User: How can an antibody grip a small bacterial 4Fe-4S ferredoxin, when the site mixes cysteine-rich loops, hydrophobic side chains and charges of both signs?

The target sequence is: MTKQKPKGTRKKKCIVEINREWCKGCGICIAFCPKGALTGGDDDKACWSPENCICCGACELRCPDMAIEVKQE

The starting antibody Fv is: VH: EVKLVESGGGLVQPGGSLTLSCATSGFDLEYSLMYWVRQTPEKRLEWVAYIIGPENEIYYSDAVKGRFTISRDNAKNTLFLQMSRLKSEDTAVYYCARRFGFSSVYWGQGTSVTVSS VL: DVVMTQTPLSLPVSLGDQASISCRSSQSLDYYNRDGGLHWYLQKPGQSPKLLIYKLSRRASGVPDRFSGSGSGTDFTLKISRVEAEDLGVYFCSQLGPDLRETFGGGTKLEIK

The predicted pose of the binder on its target:
């Protein structure tokens, strides 16, 4: 039975949190994510999938609404 | 564990060229947001350029646009700043920096560049 | 670009005093969100700058709670409730937003009277 592990490295994984009250669905983080780890939900607001995420932190910095926080665990 | 070591600074004449290097370890350079920031003799901090991977999005401050080139060699874990047509105003200590979100930024110790006759 | 202006340029204190450093931006930073794009660095003698406060009021890892940041719009303040010897150095405010082009204040040197 194979389980997905945090990115398979000795480094800690990350958590991407999206404040849905602040997010306005602009799509910038989705467009610039190099691994497609962010997608638009039914309300166009960003949804994060940990499977593809490389934990680069860029989405936090680019959000014009400051709605994204990337935390290392 | 994150390490950033700048090198390649020195004394150059106006109009000259110089290439700075930043040796990196402890993180994935290819996907990182990397900065060059300089500190003038008056101790002011000035952002110079950034590169963020993997698509190599690059941007320069107006003060250096057209004269400086930021690049990286991911296989050698090295960030570069190629400087040309140097002016006295470019005299500064140059730092490379790695940023992870808003909460984490690491600066090297810097390399000194002096542009003087 | 957003111009950041710090006052005072030099702030002499006695150990144990409260210290207050002002930073003003040429444009409102409320535009980005209430948490702001306003950050603070400390450069101790002989060292490179280190992040102290990010997003207006959040302390970076390892930063003691005697440091606090506040403000809104164009006016921001860093306070140190009880200055210790390890707090001496030059403090810089900065703004950093979605365009990734960080701009810095001119610095405030915290030094002993």
């Amino acid at each position: 039975m194979t389980k997905q592990k945090p990115k398979g490295t000795r480094k800690k994984k990350c958590i991407v949190e999206i404040n849905r009250e602040w997010c306005k669905g602009c799509g910038i983080c989705i467009a610039f994510c190099p691994k497609g780890a962010l997608t638009g939900g039914d309300d166009d607001k960003a949804c994060w999938s940990p499977e593809n995420c490389i934990c680069c932190g860029a989405c936090e910095l680019r959000c014009p609404d400051m709605a994204i926080e990337v935390k290392q665990e | 564990e994150v390490k950033l070591v700048e090198s390649g600074g020195g004394l150059v004449q106006p109009g000259g060229s110089l290439t700075l290097s930043c040796a990196t370890s402890g993180f994935d350079l290819e996907y990182s947001l990397m900065y060059w920031v300089r500190q003038t003799p008056e101790k002011r901090l000035e952002w110079v350029a950034y590169i963020i991977g993997p698509e190599n999005e690059i941007y320069y401050s107006d003060a250096v646009k057209g004269r400086f080139t930021i690049s990286r060699d991911n296989a050698k874990n090295t960030l570069f700043l190629q400087m040309s047509r140097l002016k006295s105003e470019d005299t500064a200590v140059y730092y490379c920096a790695r940023r992870f979100g808003f909460s984490s930024v690491y600066w090297g110790q810097g390399t000194s560049v002096t542009v003087s006759s | 670009d957003v111009v950041m202006t710090q006052t005072p340029l030099s702030l002499p204190v006695s150990l144990g005093d409260q210290a207050s450093i002002s930073c003003r931006s040429s444009q409102s930073l409320d535009y980005y969100n209430r948490d702001g794009g306003l950050h603070w660095y400390l450069q101790k003698p002989g060292q490179s700058p280190k992040l102290l406060i990010y997003k207006l009021s959040r302390r970076a890892s390892g930063v003691p709670d005697r440091f606090s940041g506040s403000g809104s719009g164009t006016d921001f303040t860093l306070k140190i409730s009880r200055v210790e010897a390890e707090d001496l150095g030059v403090y810089f405010c900065s703004q950093l937003g979605p365009d990734l082009r960080e701009t810095f204040g001119g610095g405030t040197k915290l030094e002993i009277k």

Model: It has to cover the hydrophobic patches while giving polar groups partners to replace the water they lose. All structures and binding changes here are computed, not measured. H: and L: mark the antibody's heavy and light chains, each numbered sequentially, and target residues have no prefix. Each step is compared with the best design so far, and only improvements are kept.

User: Is the variant with H:Y31R in CDR-H1 and H:F102M in CDR-H3 predicted to bind more strongly?

Model: No, it appears to bind more weakly. H:Y31 lies against P34, K35 and I54 and hydrogen-bonds to K35. H:F102 covers E60, L61 and M66, with a backbone hydrogen bond to E60. The variant cannot be placed reliably on the target, and the loss of either ring could be responsible.

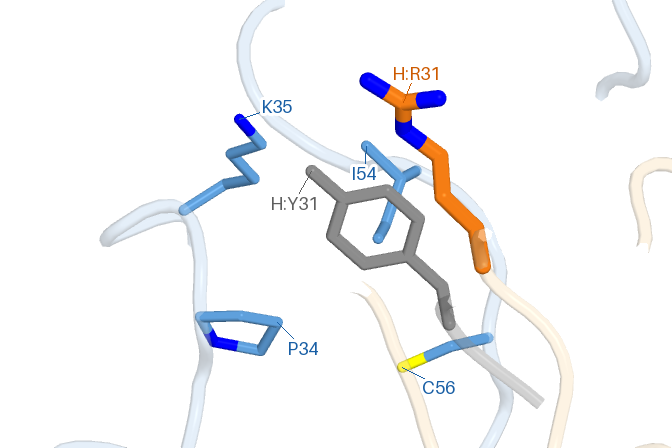
H:Y31R near P34, K35, I54 and C56, with the old side chain gray, the new one orange and target residues blue. Throughout, dashed lines are the polar contacts of just the one model drawn; the description keeps to bonds found in a majority of the models.

User: Assume H:F102Y alone is introduced. Is binding predicted to drop?

Model: No, it is predicted to stay level. Tyrosine covers the same three residues, although the backbone bond to E60 disappears, as does the bond from H:Y31 to K35. Keeping an aromatic ring may be enough here.

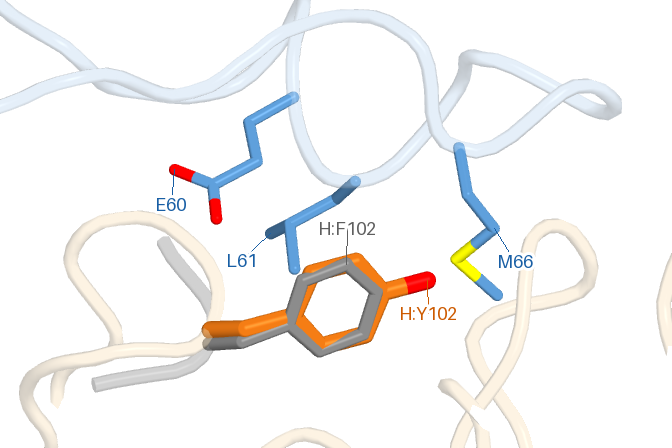
H:F102Y beside E60, L61 and M66.

User: What does H:E57Y, in CDR-H2, do to predicted affinity?

Model: It lowers it. The glutamate forms a salt bridge with R62, which a neutral tyrosine cannot replace. That probably explains the loss, though the variant's position on the target is too uncertain to show new contacts.

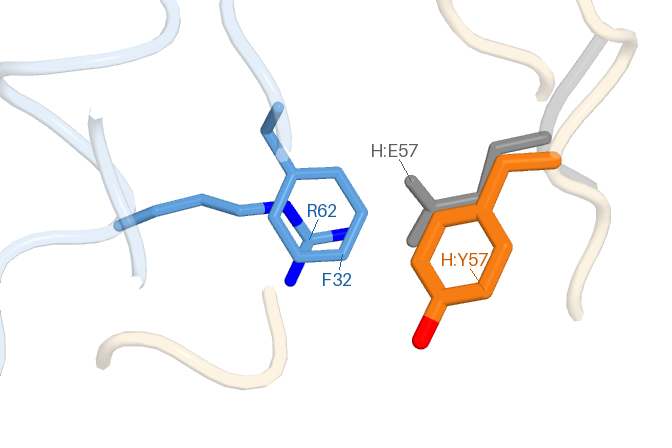
H:E57Y near F32 and R62.

User: Should H:I52W in CDR-H2 with L:D35V in CDR-L1 be considered a downgrade?

Model: No, it is predicted to be a lateral move. H:I52 only grazes A58 and R62, whereas tryptophan rests against both and against L61. Neither residue at L:35 holds a target contact. The extra packing brings this pair no evident benefit.

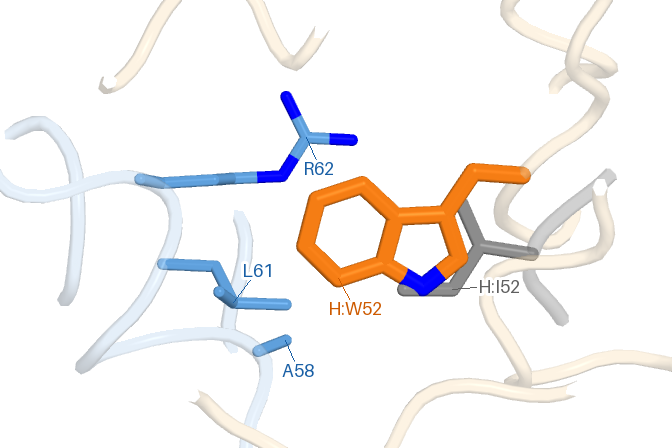
H:I52W beside A58, L61 and R62.

User: Statement: H:F100G in CDR-H3 with L:P98L in CDR-L3 would impair recognition. True?

Model: Not true; predicted recognition stays steady. Glycine gives up the ring's packing on C55, C56, G57, V70 and Q72, but its backbone hydrogen-bonds to Q72, and H:R98 gains a bond to the C55 backbone. Leucine keeps the proline's contacts with R62 and P64. The new bonds may offset the missing ring.

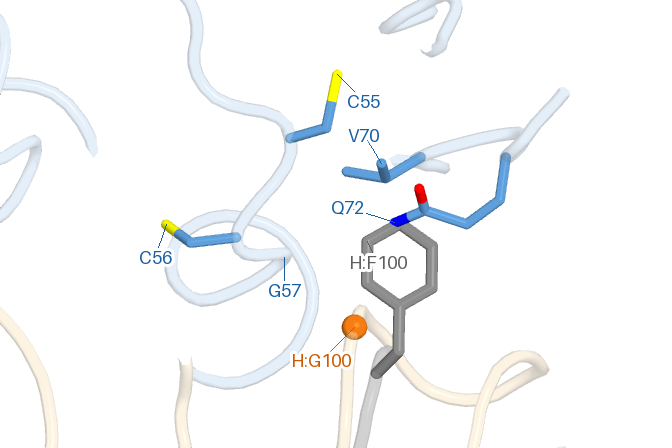
H:F100G with C55, C56, G57, V70 and Q72.

User: Is the L:L96M variant, in CDR-L3, expected to bind more strongly?

Model: No, it appears comparable. Both hydrophobic side chains merely brush L61. Elsewhere, L:K55 comes to rest on M66 and L:L100 on R62, without apparent gain.

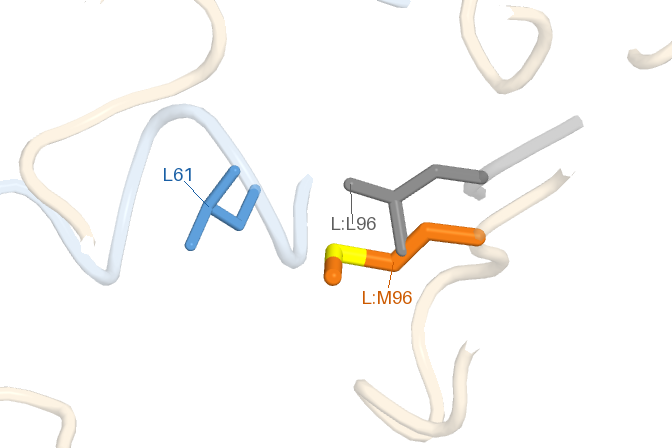
L:L96M near L61.

User: Assume H:G26A is introduced in CDR-H1. Is binding predicted to drop?

Model: No, it is expected to hold level. Neither glycine nor alanine has a lasting target contact, so the added methyl group probably has little to affect.

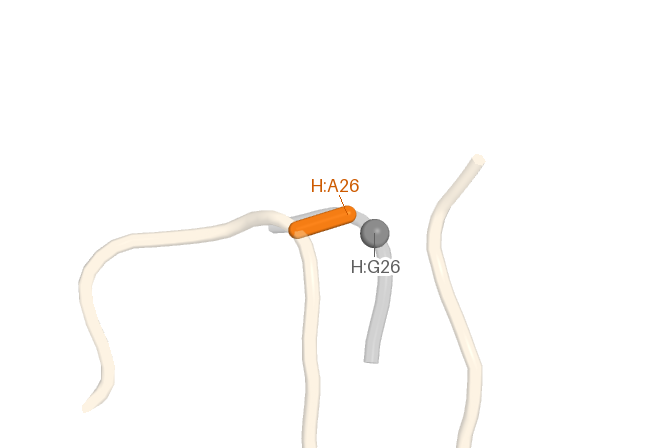
H:G26A, with no target residue close enough to draw.

User: What does H:G101W, in CDR-H3, do to predicted affinity?

Model: It raises it greatly, giving a new best design so far. Glycine scarcely reaches G57, E60 and L61. Tryptophan lies against E60, V70 and Q72 and hydrogen-bonds to the V70 backbone. H:R98 also gains a bond to the C56 backbone, while H:F100 leaves C55, C56 and G57. The indole, a broad ring with a hydrogen-bond donor, seems to fill space that glycine leaves unused.

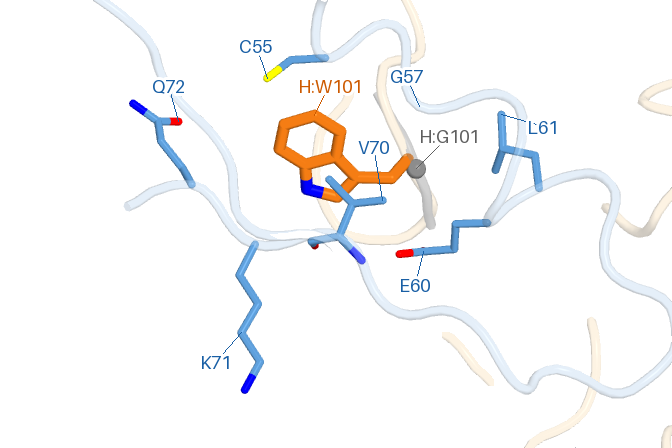
H:G101W among C55, G57, E60, L61, V70, K71 and Q72.

User: With H:G101W in place, is L:G36S in CDR-L1 a downgrade?

Model: No, the prediction is essentially unchanged. Glycine's faint contact with M66 goes, serine makes no stable replacement, and H:W101 picks up C55. A small side chain seems tolerable here.

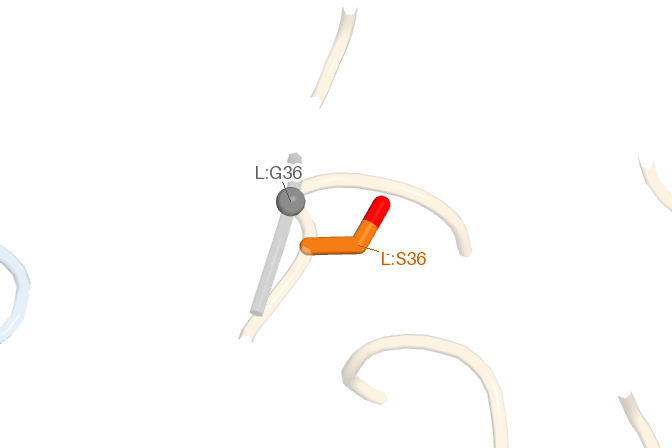
L:G36S, with no target residue near enough to show.

User: Statement: H:R99N in CDR-H3 with L:Y31L in CDR-L1 would impair recognition. True?

Model: True, recognition is predicted to suffer. H:R99 lies against L61, while the shorter asparagine only skims C56 and L61. L:Y31 rests on M66, while leucine hardly reaches P64. L:P98 gains contact with C63, but both mutations thin the packing, and either could account for the decline.

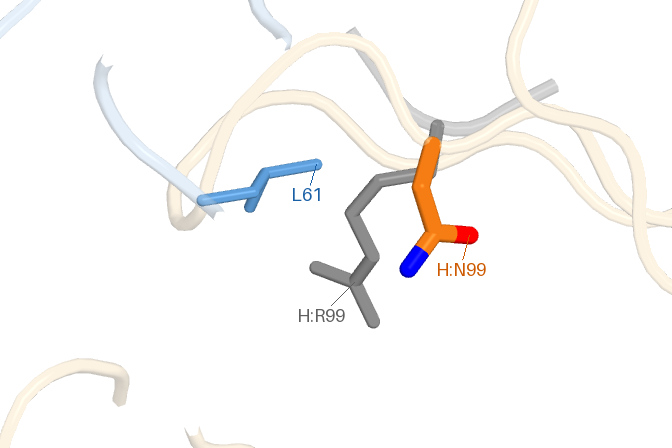
H:R99N near L61.

User: Is the variant with H:L33W in CDR-H1 and L:D35K in CDR-L1 predicted to bind more strongly?

Model: No, it appears to bind far more weakly. Tryptophan turns a marginal contact with L61 into real packing, H:W101 gains C55, and L:35 still has no stable partner. These contacts do not explain the drop. Crowding and the charge reversal are both possible causes.

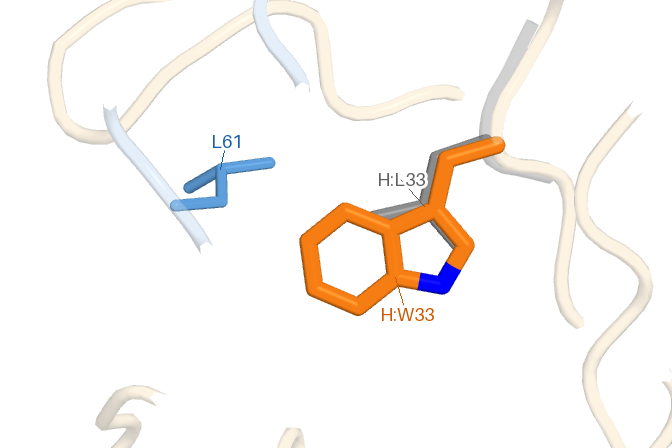
H:L33W beside L61.

User: Assume H:P54E in CDR-H2 and L:D30L in CDR-L1 are introduced. Is binding predicted to drop?

Model: No, it is predicted to rise, and both are carried forward. Glutamate retains just a trace of the proline's packing on P34, and L:30 makes no consistent contact before or after. The contacts offer no explanation, and neither mutation can be credited alone.

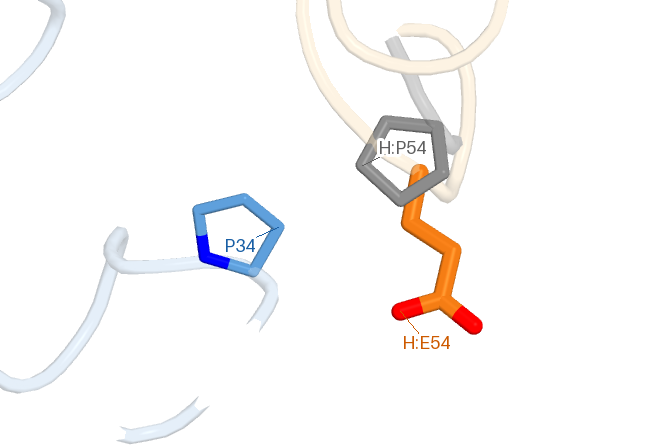
H:P54E near P34.

User: What does L:G36Y do to predicted affinity?

Model: It lowers it sharply. Glycine grazes M66, but tyrosine finds no lasting contact, and L:D35 settles against M66 instead. Since serine is tolerated, the ring's bulk may distort CDR-L1.

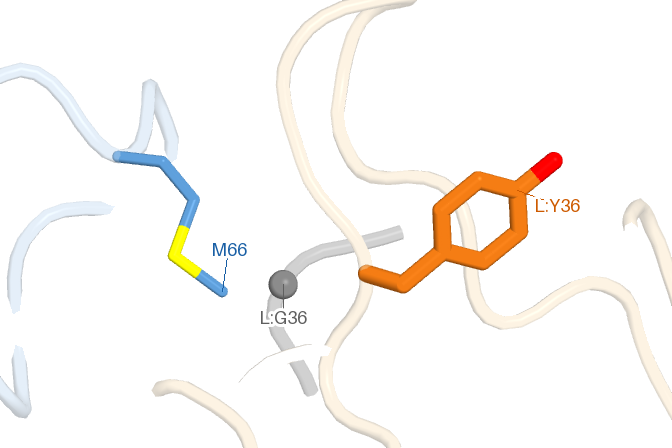
L:G36Y near M66.

User: Should H:Y31Q be considered a downgrade from the best design so far?

Model: Yes, it is a predicted downgrade. Glutamine keeps P34 and I54 but loses both the packing and the hydrogen bond with K35. H:R98 also loses its bond to the C56 backbone, although the L:P98 backbone gains one to R62. Tyrosine's ring and hydroxyl seem to suit this partly hydrophobic, partly polar patch, which also fits the earlier result involving arginine.

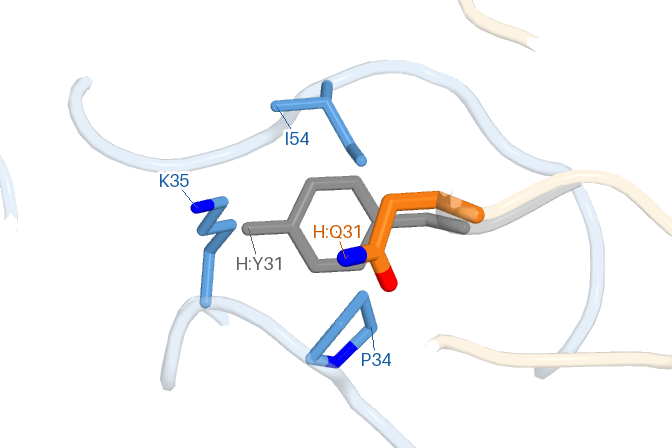
H:Y31Q beside P34, K35 and I54.

User: Statement: H:I52D with L:G37N, in CDR-L1, would impair recognition. True?

Model: True, the modelled recognition weakens. Aspartate replaces glancing contacts at A58 and R62 with a salt bridge to R62, and the L:P98 backbone bonds to R62 too. Asparagine, like glycine, only brushes M66. The contacts alone would not suggest a loss; the cost may lie in burying a charge or in replacing a flexible glycine.

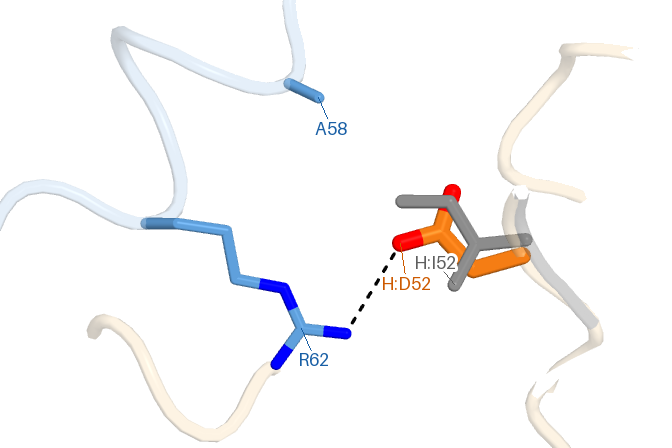
H:I52D beside A58 and R62.

User: Is the variant with L:Y31R in CDR-L1 and L:E102V in CDR-L3 predicted to bind more strongly?

Model: Yes, it appears to, and both mutations are kept. By this step, L:Y31 has no persistent target contact. Arginine hydrogen-bonds to the backbones of L61 and C63 and lies along P64 and M66, while L:R34 gains a bond to the D65 backbone. L:102 makes no stable contact in either form. Arginine's reach and multiple donors plausibly suit these backbone carbonyls, though its effect is not separated from the valine's.

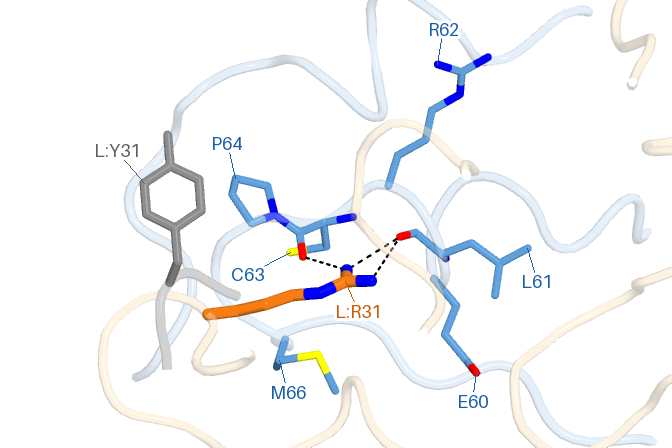
L:Y31R with E60, L61, R62, C63, P64 and M66, the old binder overlaid on the new pose.

User: Which design is best overall?

Model: The one carrying H:P54E, H:G101W, L:D30L, L:Y31R and L:E102V. It is predicted to bind far better than the start, with a confidently modelled interface.

Its sequence is: VH: EVKLVESGGGLVQPGGSLTLSCATSGFDLEYSLMYWVRQTPEKRLEWVAYIIGEENEIYYSDAVKGRFTISRDNAKNTLFLQMSRLKSEDTAVYYCARRFWFSSVYWGQGTSVTVSS VL: DVVMTQTPLSLPVSLGDQASISCRSSQSLLRYNRDGGLHWYLQKPGQSPKLLIYKLSRRASGVPDRFSGSGSGTDFTLKISRVEAEDLGVYFCSQLGPDLRVTFGGGTKLEIK

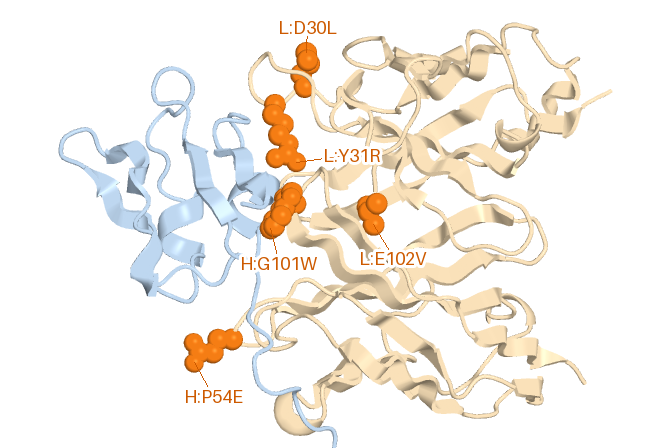
The final complex, with the target pale blue, the binder pale orange and side chains that differ from the start as orange spheres.

User: What does this target want from a binder?

Model: The predictions favor aromatic rings at three positions: tryptophan at H:101 against E60, V70 and Q72, which is the clearest single gain; phenylalanine or tyrosine at H:102 over E60, L61 and M66; and tyrosine at H:31 against P34, K35 and I54. H:R99 and L:L100 add further cover on L61.

Around that packing, they favor an acid at H:57 facing R62, and arginines at H:98, L:31 and L:34 that can bond to the target's backbone. L:R58 pairs with E69, though no step tests it.

They argue against bulk at L:36 and against giving up H:Y31 or H:E57. H:L33W, L:D35K, H:R99N, L:Y31L, H:I52D and L:G37N each call for caution, though they appear only in pairs. An added contact, even a salt bridge, does not guarantee stronger predicted binding.